# Mutations in a minibinder against ATP-NAD kinase

Target, ATP-NAD kinase: MEPKKLGLMINPIAGMGGAVGLKGTDQMVAEARRRGAVPMANQRARTALTALLGLRDQITVYTCPGGMGGALAQEMGFSCVLLPGVESAEDTTSADTLHLARQMAEIGIDLLLFAGGDGTARDIYTAVGTGLTVLGIPAGVKIHSPVYARTPSDAGRLARRWLEGGVTAVQEAEVLDIDEDLYRREVIDTRLYGYLKIPLERGYTQNRKAGTPLSEAASIDSIAHELVGRMEPGVQYLIGAGTTTRGVMRLLGLKNTLIGVDLVLDGKLLANDLYGRQMLEAARGKKTRLIVTVTGGQGFLFGRGNQQITPEVIRELGRENILIAATREKLFQLRGQPLLVDTGDPLLDQELRGFYRVTTSYGESMICEVR

Starting binder: DEDLEELMDFIEYIEFNIDWIEYNSGAGEAEKIIKEFLQKVFESAAKGKFNKKTLEEYKKEFRELLEEIFKKIR

Predicted complex (target, then binder):
């Protein structure tokens, strides 16, 4: 089988100015470096490429020498084809991006993986339109175009699935134009610049642009829309206690209990305020998932306030059937500390440890450690 | 491939914490320290020296690192 052709393009100065308080980085690279900024795009590209390490013998990376991709790909052990016309790109320009992207389109590469921000996405659109399948590695915290994966890790995962042939569908994703001066004055003004063709797999790319921070109530409603939209026909859902999970019951128009666990099937209420044996009997032999949120100021998932969800219920469901929801504000208040479990069963607590994806808004999630 | 998926989740968790520190404190020594830790993780991954045991050791090291950092920025 012929090796897949991966285009790699890194904007080495993307995201530099934000860390040291400068407006934009295109014209201020020297000043940003004097203030101690370090390039984020290279690190984010390295994260994405880490997901591809197992494919090094199955792909050839098309890129250019130096900081726009060649140095990193070679360092990581990928076979490379180095394209001409951009040399030692420590301080690359839009013209460099256009030139490299056009060469990749002429070659007919299988995927262009690029690290940058909204400006980089606009340059790629200008160069290739929808002529290539592309995927963005987010190289900053304020990236709005849905051509970018949610995280660098997700960019790598989606790229891997595409290159392995597990994802073959594509979609057109908006490229947004943002006035950076207005944005820095907290005036959001985004406009449609064009469309790029990206791999289609739900949950890996940015959905809608999130505007200014949502109120807690709006965040809870947004989480509810995501969770209800993902409910599967014929699957039971146990809805845990808490204000965040009450949003699910409110969206469904169902009577809920303040501190209880309620059972839902196909949008209909089956029971309110179940206790452990009732939950276990309801779940036995049926596909059942549990939706829980963090409770209390210390971030407990199980234990304090959720004792009716017994160790036996948790073992019956399995870790893969536990869905966690929390607002970004709540997770921020925990200051990066793990979410906690205290089920009363120390072996189960140990088995539950790990990283979980927490739904934080419509189409948005964060990875949290559970301990 | 389960080890790879857990590694990618761990890297994402490290990056999330870099973003939180930058949002709350701006660029500084704490952010630099976490980026240096992440580089060590990258080097291990590139050499194929990553399994469940070494990942758990890195997770413990990172938790201790975060505890020290968050004490200093309170």
């Amino acid at each position: 089988m012929e090796p897949k052709k991966l285009g790699l393009m890194i904007n080495p100065i993307a995201g530099m100015g934000g860390a040291v308080g400068l407006k934009g980085t295109d014209q201020m690279v020297a000043e940003a470096r004097r203030r101690g900024a370090v390039p984020m795009a290279n690190q984010r590209a390295r994260t994405a490429l880490t997901a591809l390490l197992g494919l090094r013998d199955q792909i050839t990376v098309y890129t250019c020498p130096g900081g726009m991709g060649g140095a990193l790909a070679q360092e990581m052990g990928f076979s490379c084809v180095l394209l001409p016309g951009v040399e030692s790109a420590e301080d690359t320009t839009s013209a460099d991006t256009l030139h490299l992207a056009r060469q990749m389109a002429e070659i007919g590469i299988d995927l262009l993986l690029f690290a940058g921000g909204d400006g980089t996405a606009r340059d790629i659109y200008t160069a290739v339109g929808t002529g290539l399948t592309v995927l963005g590695i987010p190289a900053g915290v304020k990236i709005h175009s849905p051509v970018y994966a949610r995280t660098p890790s997700d960019a790598g995962r989606l790229a891997r699935r595409w290159l392995e042939g597990g994802v073959t569908a594509v979609q057109e994703a908006e490229v947004l134009d943002i006035d950076e001066d207005l944005y820095r004055r907290e005036v959001i003004d985004t406009r449609l610049y064009g469309y790029l063709k990206i791999p289609l797999e739900r949950g890996y790319t940015q959905n809608r642009k999130a505007g200014t921070p949502l109120s807690e109530a709006a965040s809870i409603d947004s989480i509810a829309h995501e969770l209800v939209g993902r409910m599967e026909p014929g699957v039971q859902y146990l809805i845990g206690a808490g204000t965040t999970t009450r949003g699910v019951m409110r969206l469904l128009g169902l009577k809920n209990t303040l501190i209880g666990v309620d059972l839902v099937l196909d949008g209909k209420l089956l029971a309110n305020d179940l206790y452990g044996r009732q939950m276990l009997e309801a779940a036995r032999g049926k596909k059942t998932r549990l939706i829980v949120t963090v409770t209390g100021g210390q971030g407990f998932l199980f234990g304090r306030g959720n004792q009716q969800i017994t160790p036996e219920v948790i073992r019956e469901l399995g870790r893969e059937n536990i869905l966690i929801a929390a607002t970004r504000e709540k997770l921020f208040q925990l200051r990066g500390q793990p979410l906690l479990v205290d089920t009363g069963d120390p072996l189960l607590d140990q088995e539950l440890r790990g990283f979980y994806r927490v739904t934080t808004s419509y189409g948005e999630s964060m990875i949290c450690e559970v301990r | 491939d389960e080890d790879l998926e857990e590694l990618m989740d761990f890297i994402e968790y490290i990056e999330f914490n870099i973003d939180w520190i930058e949002y709350n404190s701006g660029a500084g020594e704490a952010e630099k320290i976490i980026k240096e830790f992440l580089q060590k993780v990258f080097e291990s991954a590139a050499k194929g020296k990553f399994n469940k045991k070494t990942l758990e050791e890195y997770k413990k090291e990172f938790r201790e690192l975060l505890e020290e950092i968050f004490k200093k920025i309170r």

All structures and binding changes came from a model's prediction of each variant's interface, not from measurement.

Round 1. Mutating binder glutamate 12 to lysine and phenylalanine 70 to tryptophan gave a poorer predicted binder than the starting reference. In helix 1, Glu12 had formed salt bridges with target Arg157 and Arg357, whereas lysine paired with target Asp154. In helix 3, Trp70 stayed against target Arg335 and added a hydrogen bond to its backbone. Placing a positive charge near two arginines probably outweighed the gains, although neither mutation was tested alone.

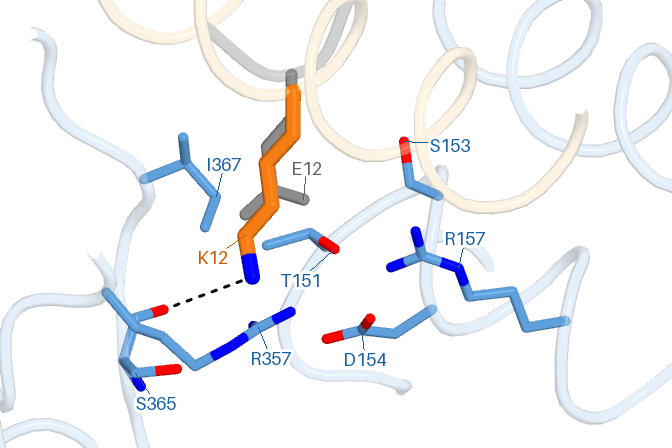
Binder glutamate 12 (gray) to lysine (orange), with target residues in blue, including Asp154, Arg157 and Arg357. Each close-up shows one of several predicted models, with close polar atoms joined by dashes; the description keeps to bonds found in a majority of the models.

Round 2. Leucine 38 to tyrosine with glutamate 67 to glutamine was predicted to be very harmful. Binder Leu38, in helix 2, had rested against target Gln43, while Glu67 in helix 3 only grazed target Arg371. The variant could not be placed reliably, so crowding by the larger tyrosine remained a guess.

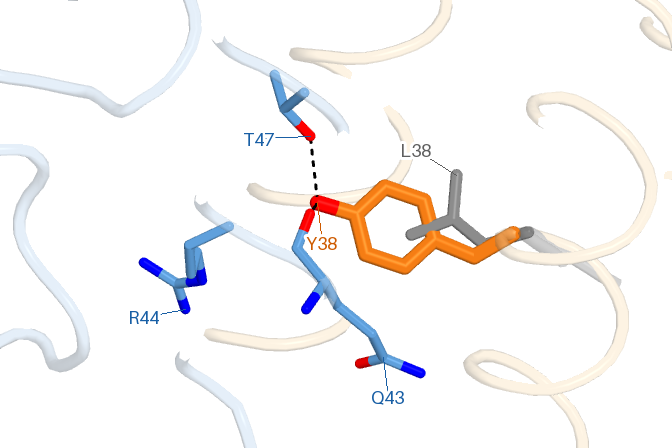
Binder leucine 38 to tyrosine, with target Gln43, Arg44 and Thr47.

Round 3. Changing glutamate 5 to tryptophan and tyrosine 13 to lysine produced a much poorer predicted binder. In the reference's first helix, Glu5 had paired with target Arg157, and Tyr13 had lain against target Phe355 and Glu369 while hydrogen bonding to the Gly336 backbone. No dependable complex emerged, perhaps because a charge pair and an aromatic contact were removed together.

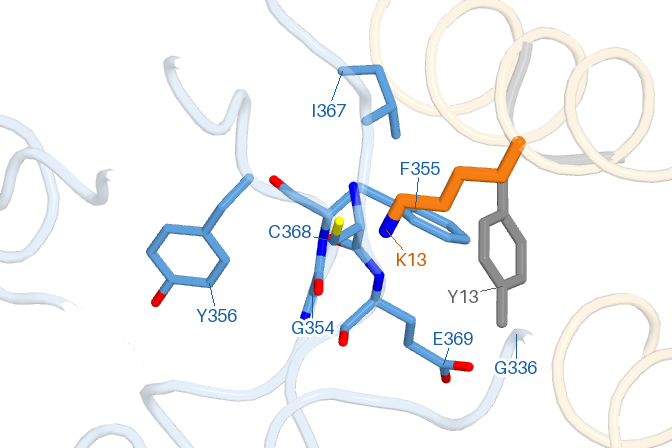
Binder tyrosine 13 to lysine, overlaid on the reference pose, with target Gly336, Phe355 and Glu369.

Round 4. Aspartate 9 to leucine and arginine 74 to glutamate were together predicted to be very harmful. Binder Asp9, in helix 1, had bridged to target Arg157 and touched Phe355, while the binder's terminal Arg74 had no consistent partner. Leucine cannot form that salt bridge, a plausible cause, but the variant's position was too uncertain to tell.

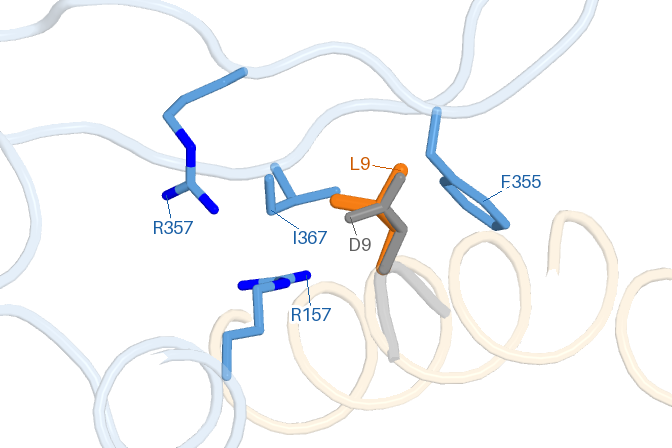
Binder aspartate 9 to leucine, with target Arg157, Phe355 and Arg357.

Round 5. Tryptophan 20 to methionine plus lysine 35 to asparagine made a better predicted binder, which became the reference. In helix 1, flexible Met20 met the same target residues as tryptophan had: Phe332, Arg335 and Gly336. In helix 2, position 35 exchanged contact with target Val38 for a hydrogen bond to target Gln43. Either an easier hydrophobic fit or the new polar bond could have accounted for the gain.

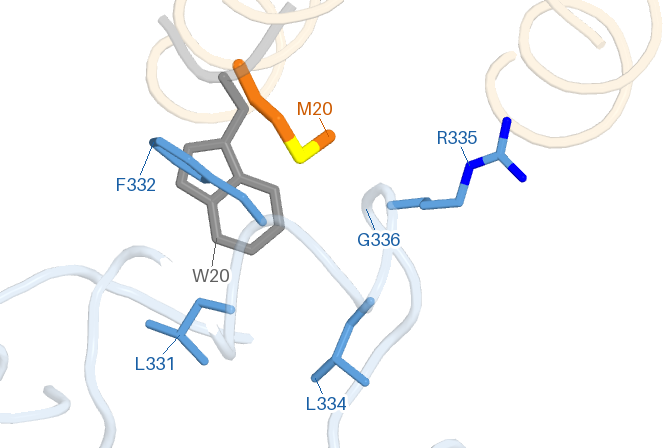
Binder tryptophan 20 to methionine, with target Phe332, Arg335 and Gly336.

Round 6. With glutamate 12 to serine and alanine 45 to glycine, the design was a much poorer predicted binder. Binder Ser12 hydrogen bonded to target Ser153 but gave up the bond to Thr151 and the salt bridge to Arg357. Binder Ala45 had only brushed target Thr50 and Leu53. The lost charge may have mattered, and glycine may also have loosened helix 2.

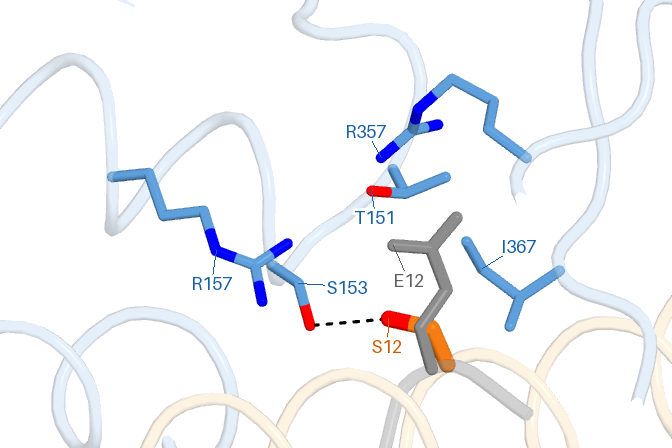
Binder glutamate 12 to serine, with target Thr151, Ser153 and Arg357.

Round 7. Two neighboring helix 1 mutations, glutamate 15 to phenylalanine and phenylalanine 16 to asparagine, were predicted to be strongly harmful. Position 15 lost its hydrogen bond to target Thr47 and instead lay against Met40, Gln43 and Arg44. Binder Asn16 kept contact with target Met366 and bonded to the Ile367 backbone, but lost Phe332. Binder Asn35 and Leu38 also parted from target Gln43. The original arrangement, polar at 15 and hydrophobic at 16, apparently suited this surface better.

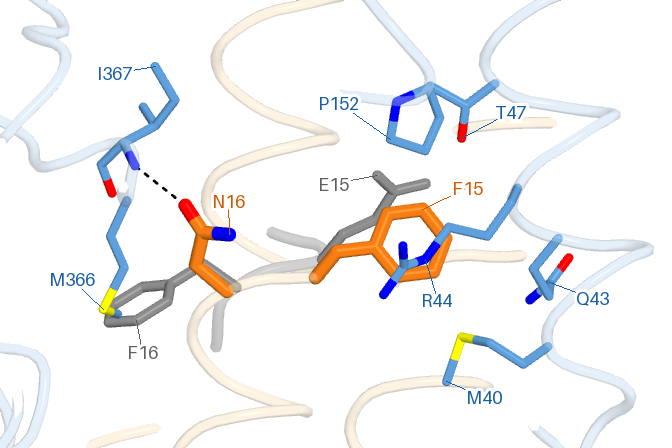
Binder glutamate 15 to phenylalanine and phenylalanine 16 to asparagine, with target Gln43, Arg44, Thr47 and Met366.

Round 8. Phenylalanine 70 to tyrosine with arginine 74 to glutamine was predicted to be harmless, but brought no clear gain and was not kept. Binder Tyr70 retained contact with target Arg335 and added Phe332. Binder Gln74 shed both the contact and the like-charge proximity that arginine had with target Arg335 in this reference, effects that may have cancelled.

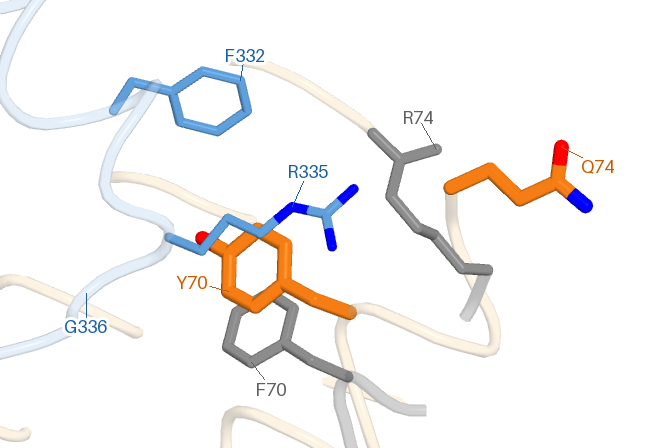
Binder phenylalanine 70 to tyrosine and arginine 74 to glutamine, with target Phe332, Arg335 and Gly336.

Round 9. Combining glutamate 6 to glutamine with phenylalanine 70 to tryptophan yielded a poorer predicted binder. Position 6, in helix 1, lost only a faint contact with target Phe355. Binder Trp70 again bonded to the target's Arg335 backbone, but distant contacts disappeared, including binder Glu12's hydrogen bond to target Thr151. Both designs carrying Trp70 had fared worse, suggesting, without proving, that the bulky ring was unfavorable.

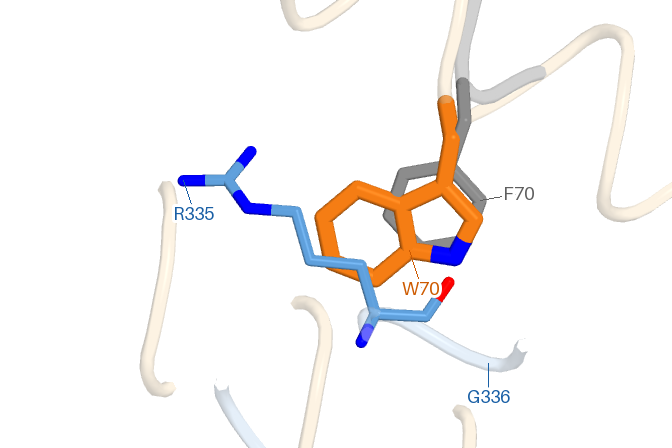
Binder phenylalanine 70 to tryptophan, with target Arg335 and Gly336.

Round 10. Glutamate 15 to aspartate, alongside phenylalanine 70 to tyrosine, was predicted to be harmful. Binder Asp15 lost the hydrogen bond to target Thr47 and scarcely reached the surface. Binder Tyr70 made the contacts it had in round 8, where it was tolerated, so the likelier cause was shortening the acid by one carbon.

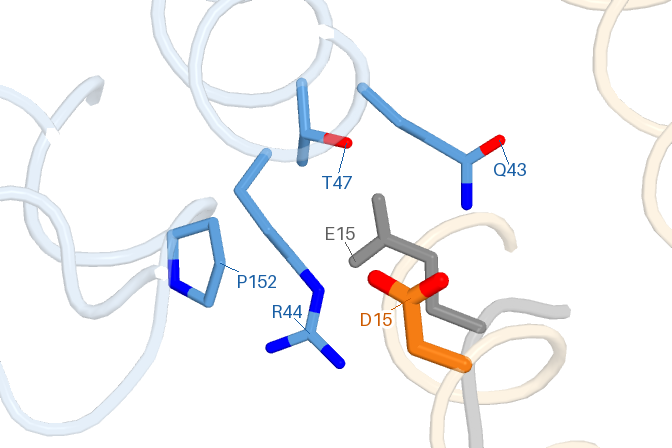
Binder glutamate 15 to aspartate, with target Gln43, Arg44 and Thr47.

Round 11. In helix 2, phenylalanine 42 to leucine and alanine 46 to glutamate gave a poorer predicted binder. Leu42 still touched target Arg46 and Thr47 but no longer Gln43. Binder Glu46 replaced a backbone hydrogen bond to target Arg56 with a salt bridge to target Arg46, while approaching the target's like-charged Glu75. Binder Met8 and Glu15 stopped packing against target Thr47, so the aromatic ring may have supported the surrounding interface.

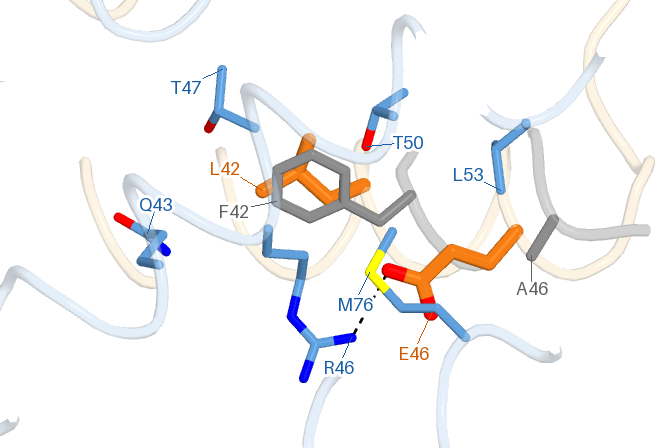
Binder phenylalanine 42 to leucine and alanine 46 to glutamate, with target Gln43, Arg46, Thr47 and Met76.

Round 12. Mutating glutamate 12 to tyrosine and tyrosine 23 to arginine was predicted to be severely harmful. Binder Glu12 had engaged target Thr151 and Arg357, whereas Tyr23, farther along helix 1, only skimmed target Phe332. The model found no convincing arrangement, though the outcome agreed with earlier losses of the acid at position 12.

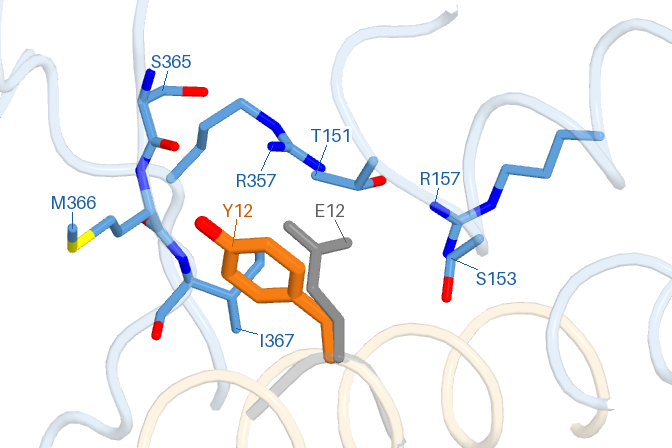
Binder glutamate 12 to tyrosine, overlaid on the reference pose, with target Thr151, Arg157 and Arg357.

Round 13. Glutamate 22 to glutamine with alanine 46 to glutamate was predicted to be helpful, and both entered the reference. Position 22, in helix 1, went from touching target Ala19 to a marginal contact with Met40. Binder Glu46 again paired with target Arg46 and lay against Leu53 and Met76. That bridge was a plausible benefit and cast suspicion on Leu42 in round 11, although removing the charge at 22 may also have contributed.

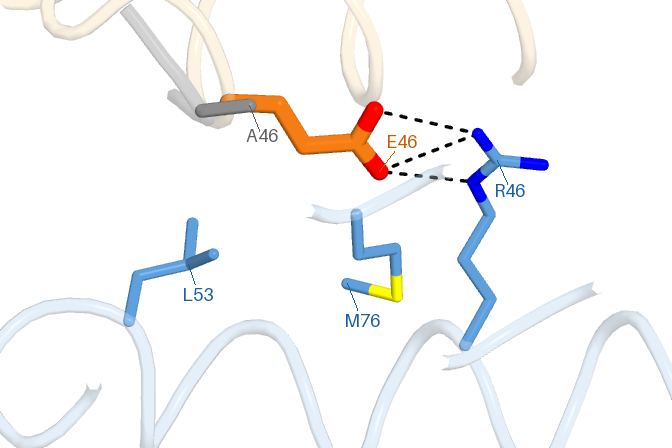
Binder alanine 46 to glutamate, with target Arg46, Leu53 and Met76.

Round 14. Glutamate 5 to aspartate and glutamate 12 to aspartate left a comparable predicted binder, and the reference stood. The binder shifted on the target. Its Asp5 kept the salt bridge to target Arg160 but not to Arg157, while its Asp12 still bonded to target Thr151 and paired with Arg328 instead of Arg357. Binder Tyr13 gained contacts with target Arg328, Glu364 and Ser365. Preserving the charges seemingly allowed an alternative fit.

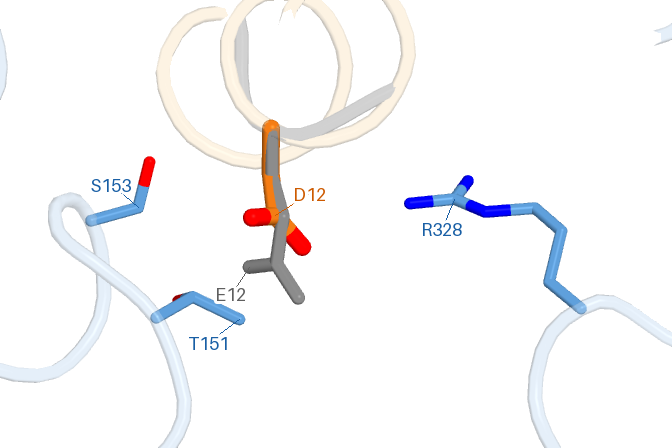
Binder glutamate 12 to aspartate, with the reference overlaid on the new pose beside target Thr151, Ser153 and Arg328.

The best design, a far better predicted binder than the start, carried Met20, Gln22, Asn35 and Glu46: DEDLEELMDFIEYIEFNIDMIQYNSGAGEAEKIINEFLQKVFESAEKGKFNKKTLEEYKKEFRELLEEIFKKIR

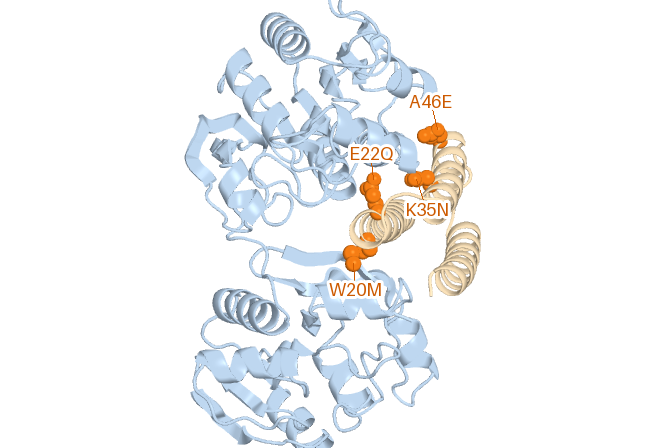
The final complex, with the target pale blue, the binder pale orange and side chains changed from the start as orange spheres.

Overall, the predictions favored an acidic first helix facing the target's arginines: binder positions 5 and 9 toward Arg157, 12 toward Arg357, and 15 and 19 toward Arg44. Positions 5 and 12 tolerated either acid, whereas 15 seemed to need glutamate's reach. Nonpolar packing came from binder Met8 and Phe42 around target Thr47, binder Tyr13 on target Phe355, and binder Phe16 on target Met366. The favored pairs were methionine at 20 with asparagine at 35, and glutamine at 22 with glutamate at 46. Mutations always came in twos, so individual blame remained an inference, but the predictions argued against removing the acids at 9, 12 or 15, losing the rings at 13, 16 or 42, and introducing tyrosine at 38 or tryptophan at 70.